# Designing a binder for Lactonifactor acylphosphatase, one substitution at a time

The binder covers a patch of the target made from one face of a helix, the loops beside it, and the strand close to the chain's end. The patch is mixed: two neighboring phenylalanines and an isoleucine offer grease, an aspartate offers negative charge, and several lysines offer positive charge. The target is an acylphosphatase from Lactonifactor, a member of a family of small enzymes that cleave acyl phosphates. The binder is a 93-residue miniprotein built mostly of helices.

Every structure and every outcome below is computed, not measured: the effect of each change is inferred from how a structure prediction model judges the interface. Whether any of these designs really binds is unknown.

Target sequence: MKIRQRLRIMESSNQKDLKIKLFFLADQMGLSGWIQHEAEGIVAAEIQGEEECLNLYLEQSMALYHISKERLICGPAKKGEAAREGLKIG

Starting binder sequence: MSFKELIIKLLRKEGFTESAVESIMDEFKENGIDDISFEELKEKARELIEEDEDLDEDAKKVLEEIIEADEDEEEEIYGRPFVLPLILKLLLQ

A model of the two together, with the target as the first chain:
């Protein structure tokens, strides 16, 4: 079942390419949604895909890009919507 | 080769899907930077070095190589590893 999940990630001062890295991984894993800067030092996203794939995406993002759990805020998982297909960077 | 054509080629080389390439180029167009000159790229690199005191040493070295490059070195610079992520950082951040 496809789910969608809102994410907010706080950037460290020496990791200002996080938006692009998160976008690349989502693209490689076939996920949809959007990723953008919400404010200085904060990357926001809403990612949609199969539940197992989205969970793996979160795990891989934290491991590959050294994102501690305290820096990642996940909203509740919602039912995926077909109208939200495609992946956008902002 | 135009800047747009070169960046698309480099994004494909990095493994971005065509959909992702389109999204990146659309974002460049929205910001008015999809046809930036090599001299304009150098100016943005100079600005980033001056304004970002936390810029890591590897990124600063790449930016300095861009700034010091001659016009006839442009294609070689874009083809070097690690240049594309930095260009994306300059233009999307």
């Amino acid at each position: 079942m496809k789910i969608r999940q809102r994410l907010r990630i706080m950037e460290s001062s020496n990791q200002k390419d996080l938006k692009i890295k998160l976008f690349f991984l989502a693209d490689q894993m076939g996920l949809s949604g959007w990723i953008q800067h919400e404010a200085e030092g904060i990357v926001a996203a809403e990612i949609q895909g199969e539940e197992e794939c989205l969970n793996l995406y979160l795990e891989q993002s934290m491991a590959l890009y050294h994102i501690s759990k305290e820096r990642l805020i996940c909203g509740p998982a919602k039912k995926g919507e077909a109208a939200r297909e495609g992946l956008k960077i902002g | 080769m135009s800047f747009k054509e070169l960046i698309i080629k480099l994004l494909r080389k990095e493994g971005f899907t065509e959909s992702a390439v389109e999204s990146i180029m659309d974002e460049f167009k929205e910001n008015g930077i999809d046809d930036i000159s090599f001299e304009e790229l150098k100016e943005k690199a100079r600005e980033l070095i001056e304004e970002d005191e936390d810029l890591d040493e590897d990124a600063k070295k790449v930016l300095e190589e861009i700034i010091e490059a001659d016009e006839d070195e442009e294609e070689e610079i874009y083809g070097r590893p690690f240049v594309l992520p930095l260009i994306l950082k300059l233009l999307l951040q």

In the starting model, the binder touches the target in two places. The first is a loop and the helix after it. Binder Gly15 and Thr17 make backbone hydrogen bonds to target Gln28 and Asp27, and the Thr17 side chain also bonds to Asp27. Binder Phe16, Ala20, Ser23 and Ile24 pack around target Phe23, with Phe16 also reaching Phe24 and Ala20 reaching Asp27. Ser23 hydrogen-bonds to the backbone of target Ile89, and Glu27 rests on Gly90. The second place is the last helix, where binder Leu88 and Leu92 pack on target Ile20, Lys89 lies along Lys16, and the Leu92 backbone bonds to Lys19. Between them, binder Asp52 forms a salt bridge with target Lys16.

Each round changes the running best, which is at first the starting design.

1. Problem: Four substitutions arrive together: glycine 15 to glutamate and phenylalanine 16 to isoleucine in the first contact loop, glutamate 27 to aspartate in the second helix, and lysine 89 to glutamate in the last helix. With respect to the target, is this variant of the binder predicted to bind more tightly than the running best? Solution: No; predicted binding is far weaker, and the starting design stays. The old residues met target Gln28, Phe23, Phe24, Gly90 and Lys16. The model settles on no reliable placement for the new ones, so the loss can't be assigned to any one of the four.

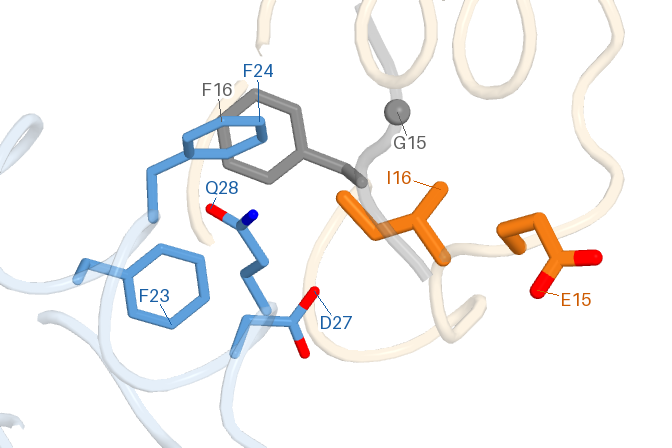
Close-up of glycine 15 to glutamate and phenylalanine 16 to isoleucine near target Phe23, Phe24, Asp27 and Gln28, with old side chains gray, new ones orange and target residues blue. Here and below, any dashes link polar atoms that lie close in one sampled model; the text follows the consensus of the predictions, so the two can differ.

2. Problem: Glutamate 27 to leucine is a single substitution in the second helix. Which better describes the predicted variant: a stronger binder than the running best, or a weaker one? Solution: A far weaker one, so glutamate stays. Glu27 packs on target Gly90, while the leucine's contacts can't be read with any confidence. One possible reason is that leucine gives up a negative charge on a lysine-rich target.

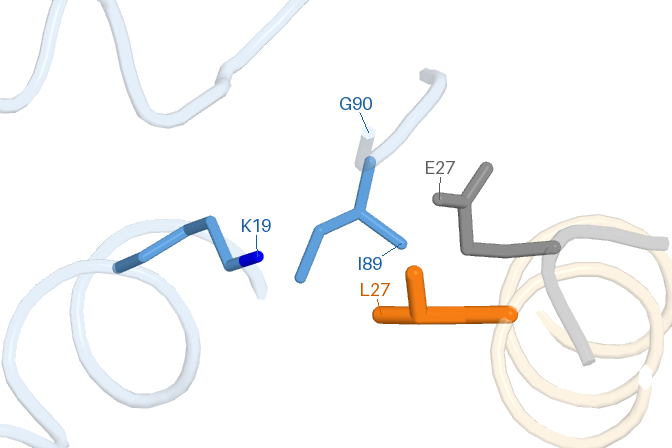
Close-up of glutamate 27 to leucine near target Lys19, Ile89 and Gly90.

3. Problem: Leucine 92 to tyrosine falls near the end of the last helix. If it were made, would predicted binding to the target suffer? Solution: Yes, it would suffer, and leucine is kept. Leu92 packs on target Ile20 while its backbone bonds to Lys19; the tyrosine's position is uncertain. The larger, more polar ring may not suit a space that leucine fills.

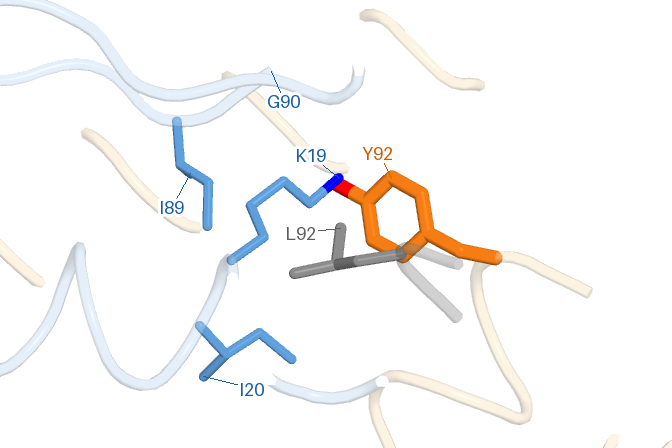
Close-up of leucine 92 to tyrosine near target Lys19, Ile20, Ile89 and Gly90, with the variant laid onto the earlier design's pose.

4. Problem: Isoleucine 24 to methionine (second helix), aspartate 52 to tyrosine (a loop), leucine 92 to tryptophan (last helix) and glutamine 93 to aspartate (the chain's end) are made together. Is this variant predicted to bind the target more tightly than the running best? Solution: No; predicted binding is far weaker, and none of the four is kept. Ile24 packed on target Phe23, Asp52 paired with Lys16, Leu92 met Lys19 and Ile20, and Gln93 only grazed Lys16, Lys19 and His37. Losing Asp52's charge beside a lysine is a plausible cost, but the round can't separate it from the others.

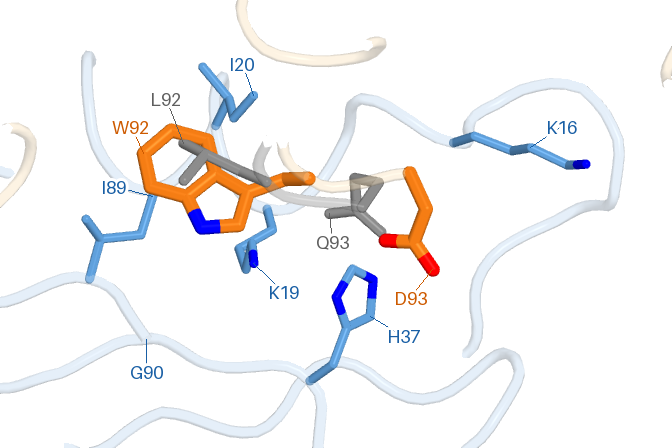
Close-up of leucine 92 to tryptophan and glutamine 93 to aspartate near target Lys16, Lys19, Ile20, His37, Ile89 and Gly90.

5. Problem: Isoleucine 24 to proline sits within the second helix. Is the result predicted to be a stronger binder than the running best, or a weaker one? Solution: A far weaker one, and isoleucine remains. Ile24 packs on target Phe23; no trustworthy contact replaces it. Proline tends to disrupt helices, so the damage may reach beyond this one side chain.

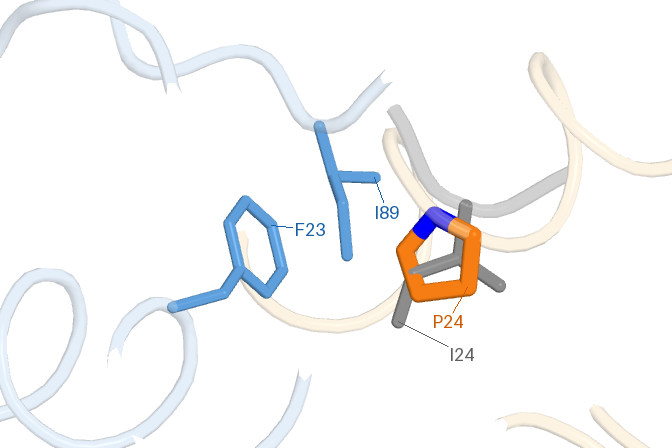
Close-up of isoleucine 24 to proline near target Phe23 and Ile89, with the variant laid onto the earlier design's pose.

6. Problem: Alanine 20 to methionine puts a long side chain in place of a small one, also in the second helix. Would predicted binding suffer? Solution: Yes, by a large margin, so alanine stays. Ala20 lies against target Phe23 and Asp27, and the model can't place the methionine dependably. The likely trouble is size: there may be little room here.

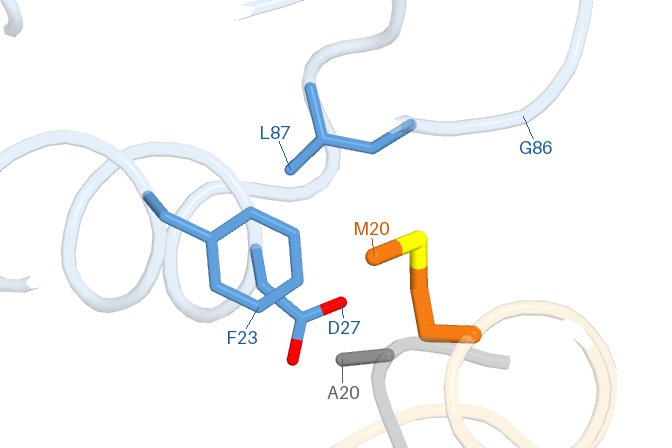
Close-up of alanine 20 to methionine near target Phe23, Asp27, Gly86 and Leu87.

7. Problem: Isoleucine 24 to leucine and aspartate 26 to glutamine (second helix), aspartate 54 to glutamate (a loop) and leucine 92 to isoleucine (last helix) are all mild substitutions, made at once. Is the variant predicted to bind the target more tightly than the running best? Solution: No; predicted binding is far weaker, and all four are dropped. Ile24 and Leu92 held target Phe23, Lys19 and Ile20, whereas Asp26 had no lasting contact and Asp54 only brushed Ser13 and Asn14. The new contacts are unclear, and so is which substitution does the harm.

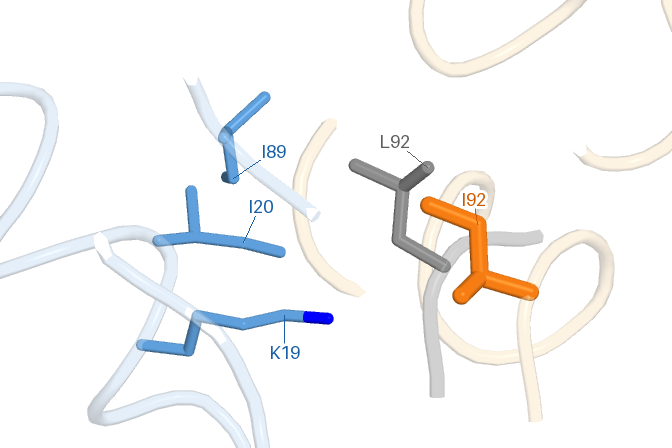
Close-up of leucine 92 to isoleucine near target Lys19, Ile20 and Ile89, with the variant laid onto the earlier design's pose.

8. Problem: Leucine 92 to valine trims the same last-helix position on its own. Is this predicted to be a stronger binder than the running best, or a weaker one? Solution: A far weaker one, and leucine holds its place. Leu92 had target Ile20 and Lys19 as partners; valine's are uncertain. Since valine is greasy too, grease alone is evidently not enough, and its smaller size may leave a gap.

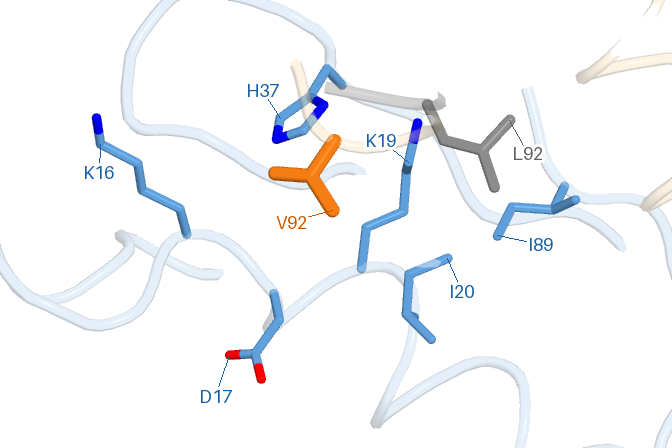
Close-up of leucine 92 to valine near target Lys16, Asp17, Lys19, Ile20, His37 and Ile89.

9. Problem: Glutamate 27 to valine tries another greasy residue at this second-helix position. If it were made, would predicted binding suffer? Solution: Yes, it would suffer, and glutamate is retained. The packing on target Gly90 has no dependable replacement. As with leucine, the lost negative charge is a possible reason.

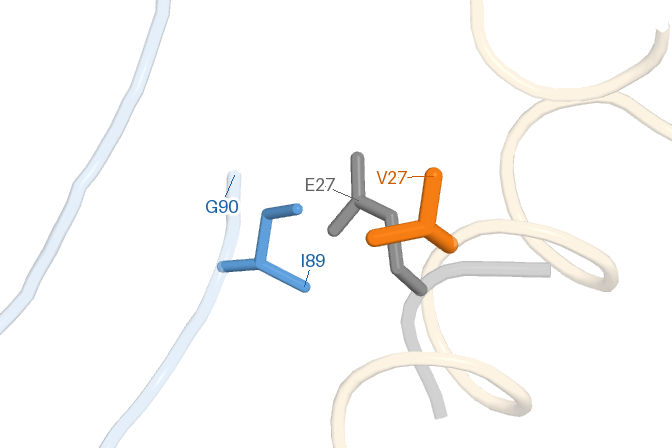
Close-up of glutamate 27 to valine near target Ile89 and Gly90.

10. Problem: Leucine 88 to asparagine swaps grease for a polar side chain in the last helix. Is the variant predicted to bind the target more tightly than the running best? Solution: No, predicted binding is essentially unchanged, and the running best keeps leucine. Both residues pack on target Ile20, and Asn88 adds a hydrogen bond to the backbone of Lys16. Nearby, binder Leu84 now reaches Ile20 and Leu92 reaches His37, but Leu92 loses its backbone bond to Lys19. Gains and losses may roughly cancel.

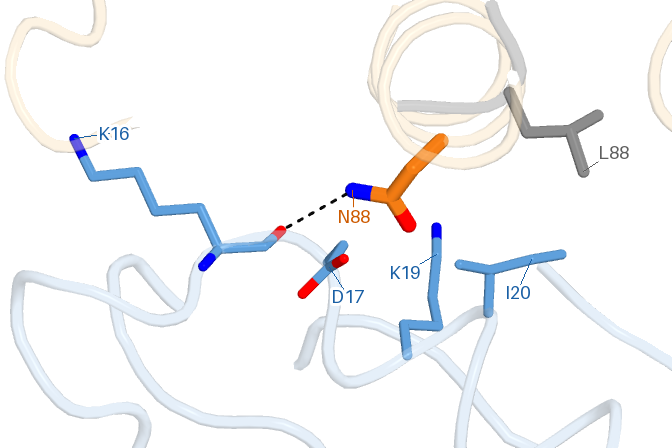
Close-up of leucine 88 to asparagine near target Lys16, Asp17, Lys19 and Ile20.

11. Problem: Glutamate 14 to valine (end of the first helix), threonine 17 to histidine (contact loop), aspartate 54 to histidine (another loop) and glutamine 93 to asparagine (the chain's end) are combined. Is this predicted to be a stronger binder or a weaker one? Solution: A weaker one, and none is carried forward. Thr17 had the most to lose, with its hydrogen bonds to target Asp27; the other three made only glancing contacts. Histidine's bulk may not suit that spot, though the model leaves the new arrangement open and the four can't be separated.

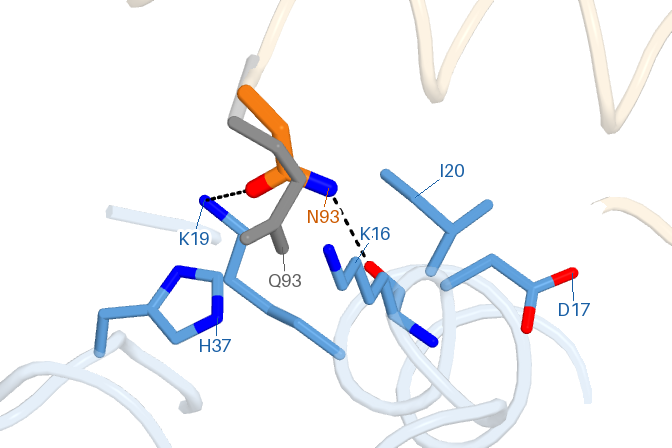
Close-up of glutamine 93 to asparagine near target Lys16, Asp17, Lys19, Ile20 and His37.

12. Problem: Asparagine 31 to arginine, at the end of the second helix, is paired with proline 85 to methionine in the last helix. Would predicted binding suffer? Solution: No, it would improve by a large margin, and both substitutions join the running best. Neither old residue had a steady contact. Met85 now packs on target Ile20, a natural match of grease with grease, and binder Ser23 gains a hydrogen bond to the backbone of Leu87. Arg31 sits near Lys19, a like charge that should not help in itself. The pair shares the credit.

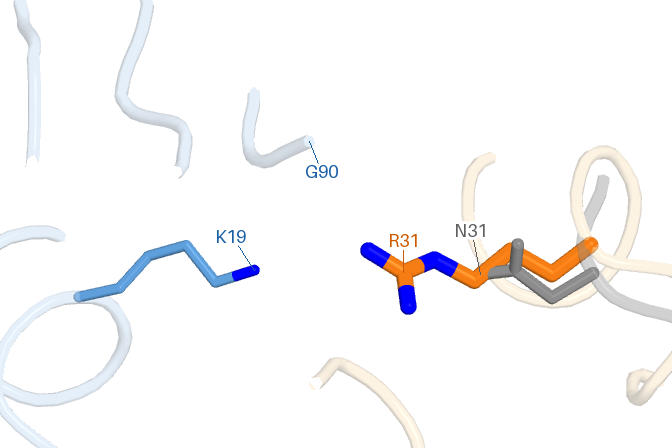
Close-up of asparagine 31 to arginine near target Lys19 and Gly90.

13. Problem: Serine 19 to arginine lies near the start of the second helix. Is the variant predicted to bind the target more tightly than the running best? Solution: Yes, it is predicted to bind more tightly, and Arg19 is carried forward. Ser19 had no steady contact. Arg19 forms a salt bridge with target Asp27, hydrogen-bonds to the backbone of Asp27 and Leu31, and packs on Gly30 and Leu87. Opposite charges meeting is the likely reason.

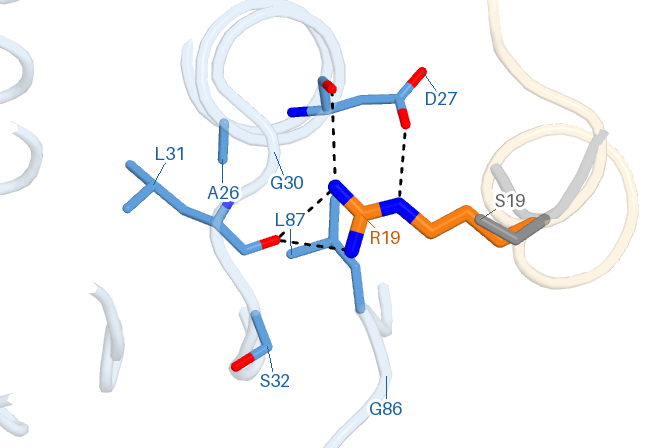
Close-up of serine 19 to arginine near target Ala26, Asp27, Gly30, Leu31, Ser32, Gly86 and Leu87.

14. Problem: Threonine 17 to serine (contact loop), leucine 48 to threonine (third helix), alanine 69 to glycine (a loop) and lysine 89 to arginine (last helix) come together. Is this predicted to be a stronger binder than the running best, or a weaker one? Solution: A stronger one, and all four are kept. Ser17 keeps both hydrogen bonds to target Asp27 but not threonine's packing, and Arg89 lies on Lys16 and Asp17 just as Lys89 did. Positions 48 and 69 touch nothing before or after, while Arg19 loses a little of its contact. The contacts don't explain the gain.

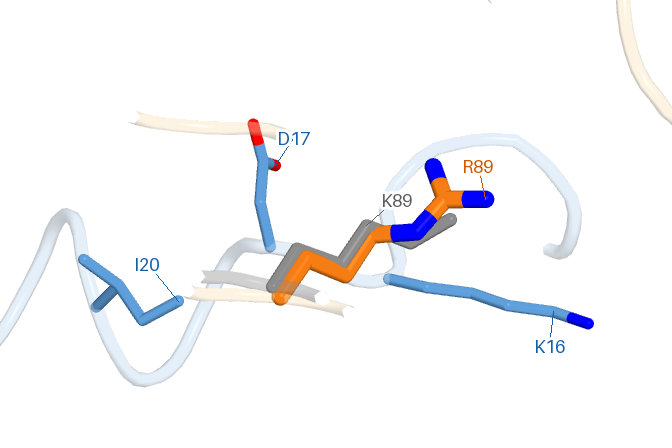
Close-up of lysine 89 to arginine near target Lys16, Asp17 and Ile20.

15. Problem: Arginine 19 to serine, glutamate 27 to tyrosine and arginine 31 to asparagine, all in the second helix, join methionine 85 to glycine in the last. Would predicted binding suffer? Solution: Yes, severely, and the running best stands. Arg19's salt bridge with target Asp27 disappears, as do Arg31's hydrogen bond to the backbone of Gly90 and Met85's packing on Ile20. Tyr27 gains a hydrogen bond to Lys19, which evidently doesn't compensate. Lost charge pairing and lost grease are both plausible causes.

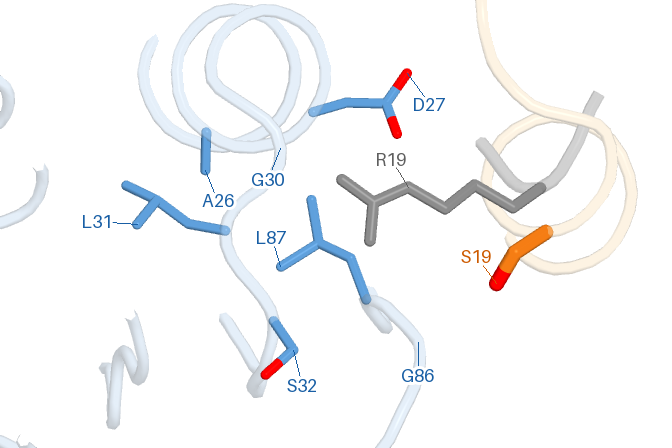
Close-up of arginine 19 to serine near target Ala26, Asp27, Gly30, Leu31, Ser32, Gly86 and Leu87.

16. Problem: Alanine 20 to lysine tests a long, charged side chain in the second helix. Is the variant predicted to bind the target more tightly than the running best? Solution: No; predicted binding is far weaker, and alanine stays. Ala20 packs on target Phe23 and Asp27, and lysine gets no dependable pose despite the aspartate close by. As with methionine, size is the likely obstacle.

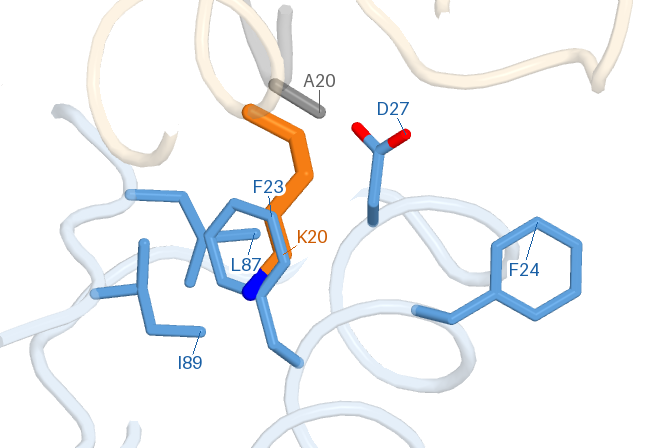
Close-up of alanine 20 to lysine near target Phe23, Phe24, Asp27, Leu87 and Ile89, with the variant laid onto the earlier design's pose.

17. Problem: Phenylalanine 16 to leucine (contact loop), arginine 19 to aspartate (second helix), leucine 92 to phenylalanine (last helix) and glutamine 93 to histidine (the chain's end) are made together. Is this predicted to be a stronger binder or a weaker one? Solution: A weaker one, so all four are dropped. Phe92 keeps the backbone bond to target Lys19 and adds packing on Ile20 and Ile89, and Leu16 still packs on Phe24. Asp19, however, has no steady contact where Arg19 had a salt bridge with Asp27. Like charges repel, which may outweigh the added grease.

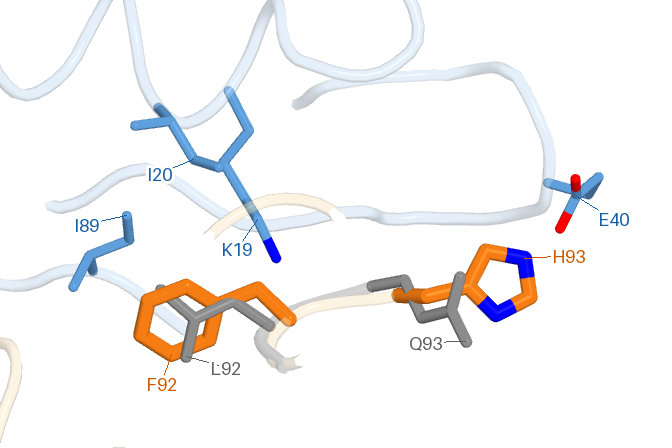
Close-up of leucine 92 to phenylalanine and glutamine 93 to histidine near target Lys19, Ile20, Glu40 and Ile89.

18. Problem: Phenylalanine 16 to leucine is now made alone in the contact loop. Would predicted binding suffer? Solution: No, it would hold about steady, and the running best keeps phenylalanine. Leu16 trades packing on target Phe23 for Asp27 while staying on Phe24. Binder Met85 and Leu88 also reach Phe24, but Gly15 loses its backbone bond to Gln28. Leucine is still greasy, which may be why little changes.

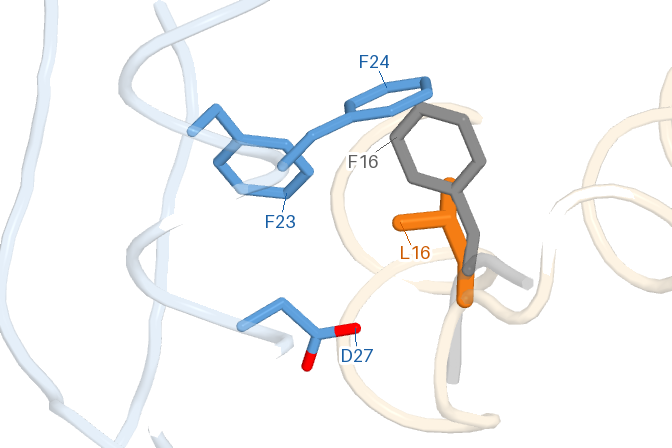
Close-up of phenylalanine 16 to leucine near target Phe23, Phe24 and Asp27.

19. Problem: Glutamate 14 to aspartate (first helix), phenylalanine 16 to histidine (contact loop), glutamate 27 to tyrosine (second helix) and arginine 89 to glutamate (last helix) are combined. Is the variant predicted to bind the target more tightly than the running best? Solution: No; predicted binding is far weaker, and none is kept. Glu89 forms a salt bridge with target Lys19, and Tyr27 hydrogen-bonds to the same lysine. Yet His16 keeps only Phe24, and the backbone bonds from Gly15 and Ser17 to Gln28 and Asp27 are gone. A more polar residue at 16 may loosen this loop, though the round doesn't isolate it.

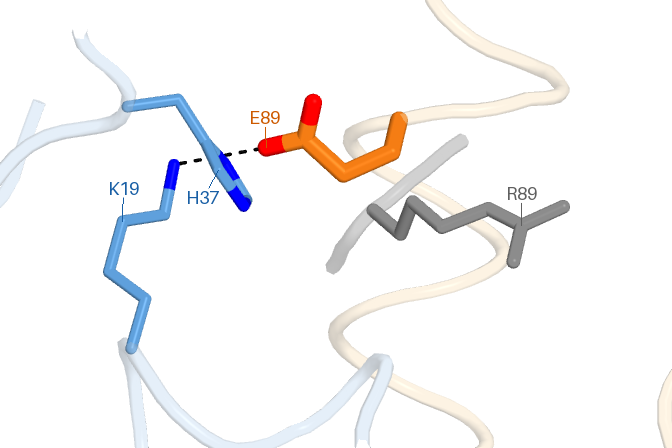
Close-up of arginine 89 to glutamate near target Lys19 and His37, with the old binder laid onto the new pose.

The overall best is therefore the design from round 14, predicted to bind far better than the start. It carries seven substitutions: serine 17, arginine 19, arginine 31, threonine 48, glycine 69, methionine 85 and arginine 89.

Final binder sequence: MSFKELIIKLLRKEGFSERAVESIMDEFKERGIDDISFEELKEKARETIEEDEDLDEDAKKVLEEIIEGDEDEEEEIYGRPFVLMLILRLLLQ

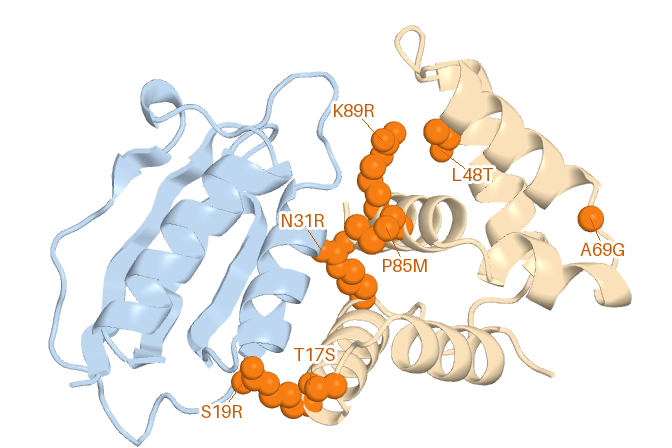
The whole final complex, with the target pale blue, the binder pale orange and the side chains that differ from the start shown as orange spheres.

## What this target wants from a binder

The predictions favor a binder that grips the target's helix from two sides. In the contact loop, position 16 wants a greasy side chain: phenylalanine and leucine score alike, while isoleucine and histidine appear only in losing groups. Position 17 suits a small hydroxyl residue that can bond to target Asp27. Position 19 favors arginine, whose positive charge answers that same aspartate; serine was weaker there, and aspartate appeared only in a losing group.

Deeper in the second helix, position 20 should stay small, since both long side chains tried there cost a great deal. Position 24 sits well as isoleucine against target Phe23, and proline should be avoided. Glutamate is the safest choice at 27: leucine and valine each lose alone, and aspartate and tyrosine were tried only in losing groups.

In the last helix, leucine is favored at 92. Tyrosine and valine each fail alone, and no group containing another replacement wins. Position 88 is more forgiving, accepting leucine or asparagine. Methionine at 85 brings useful grease to target Ile20, but its benefit was only seen together with arginine 31. Position 89 carries lysine or arginine in the better designs, although the gain that came with arginine was shared with three other substitutions.

The broader lesson is to match grease with grease and charge with opposite charge, and to respect tight spaces. One new hydrogen bond or salt bridge is not predicted to rescue a design that gives up its other contacts.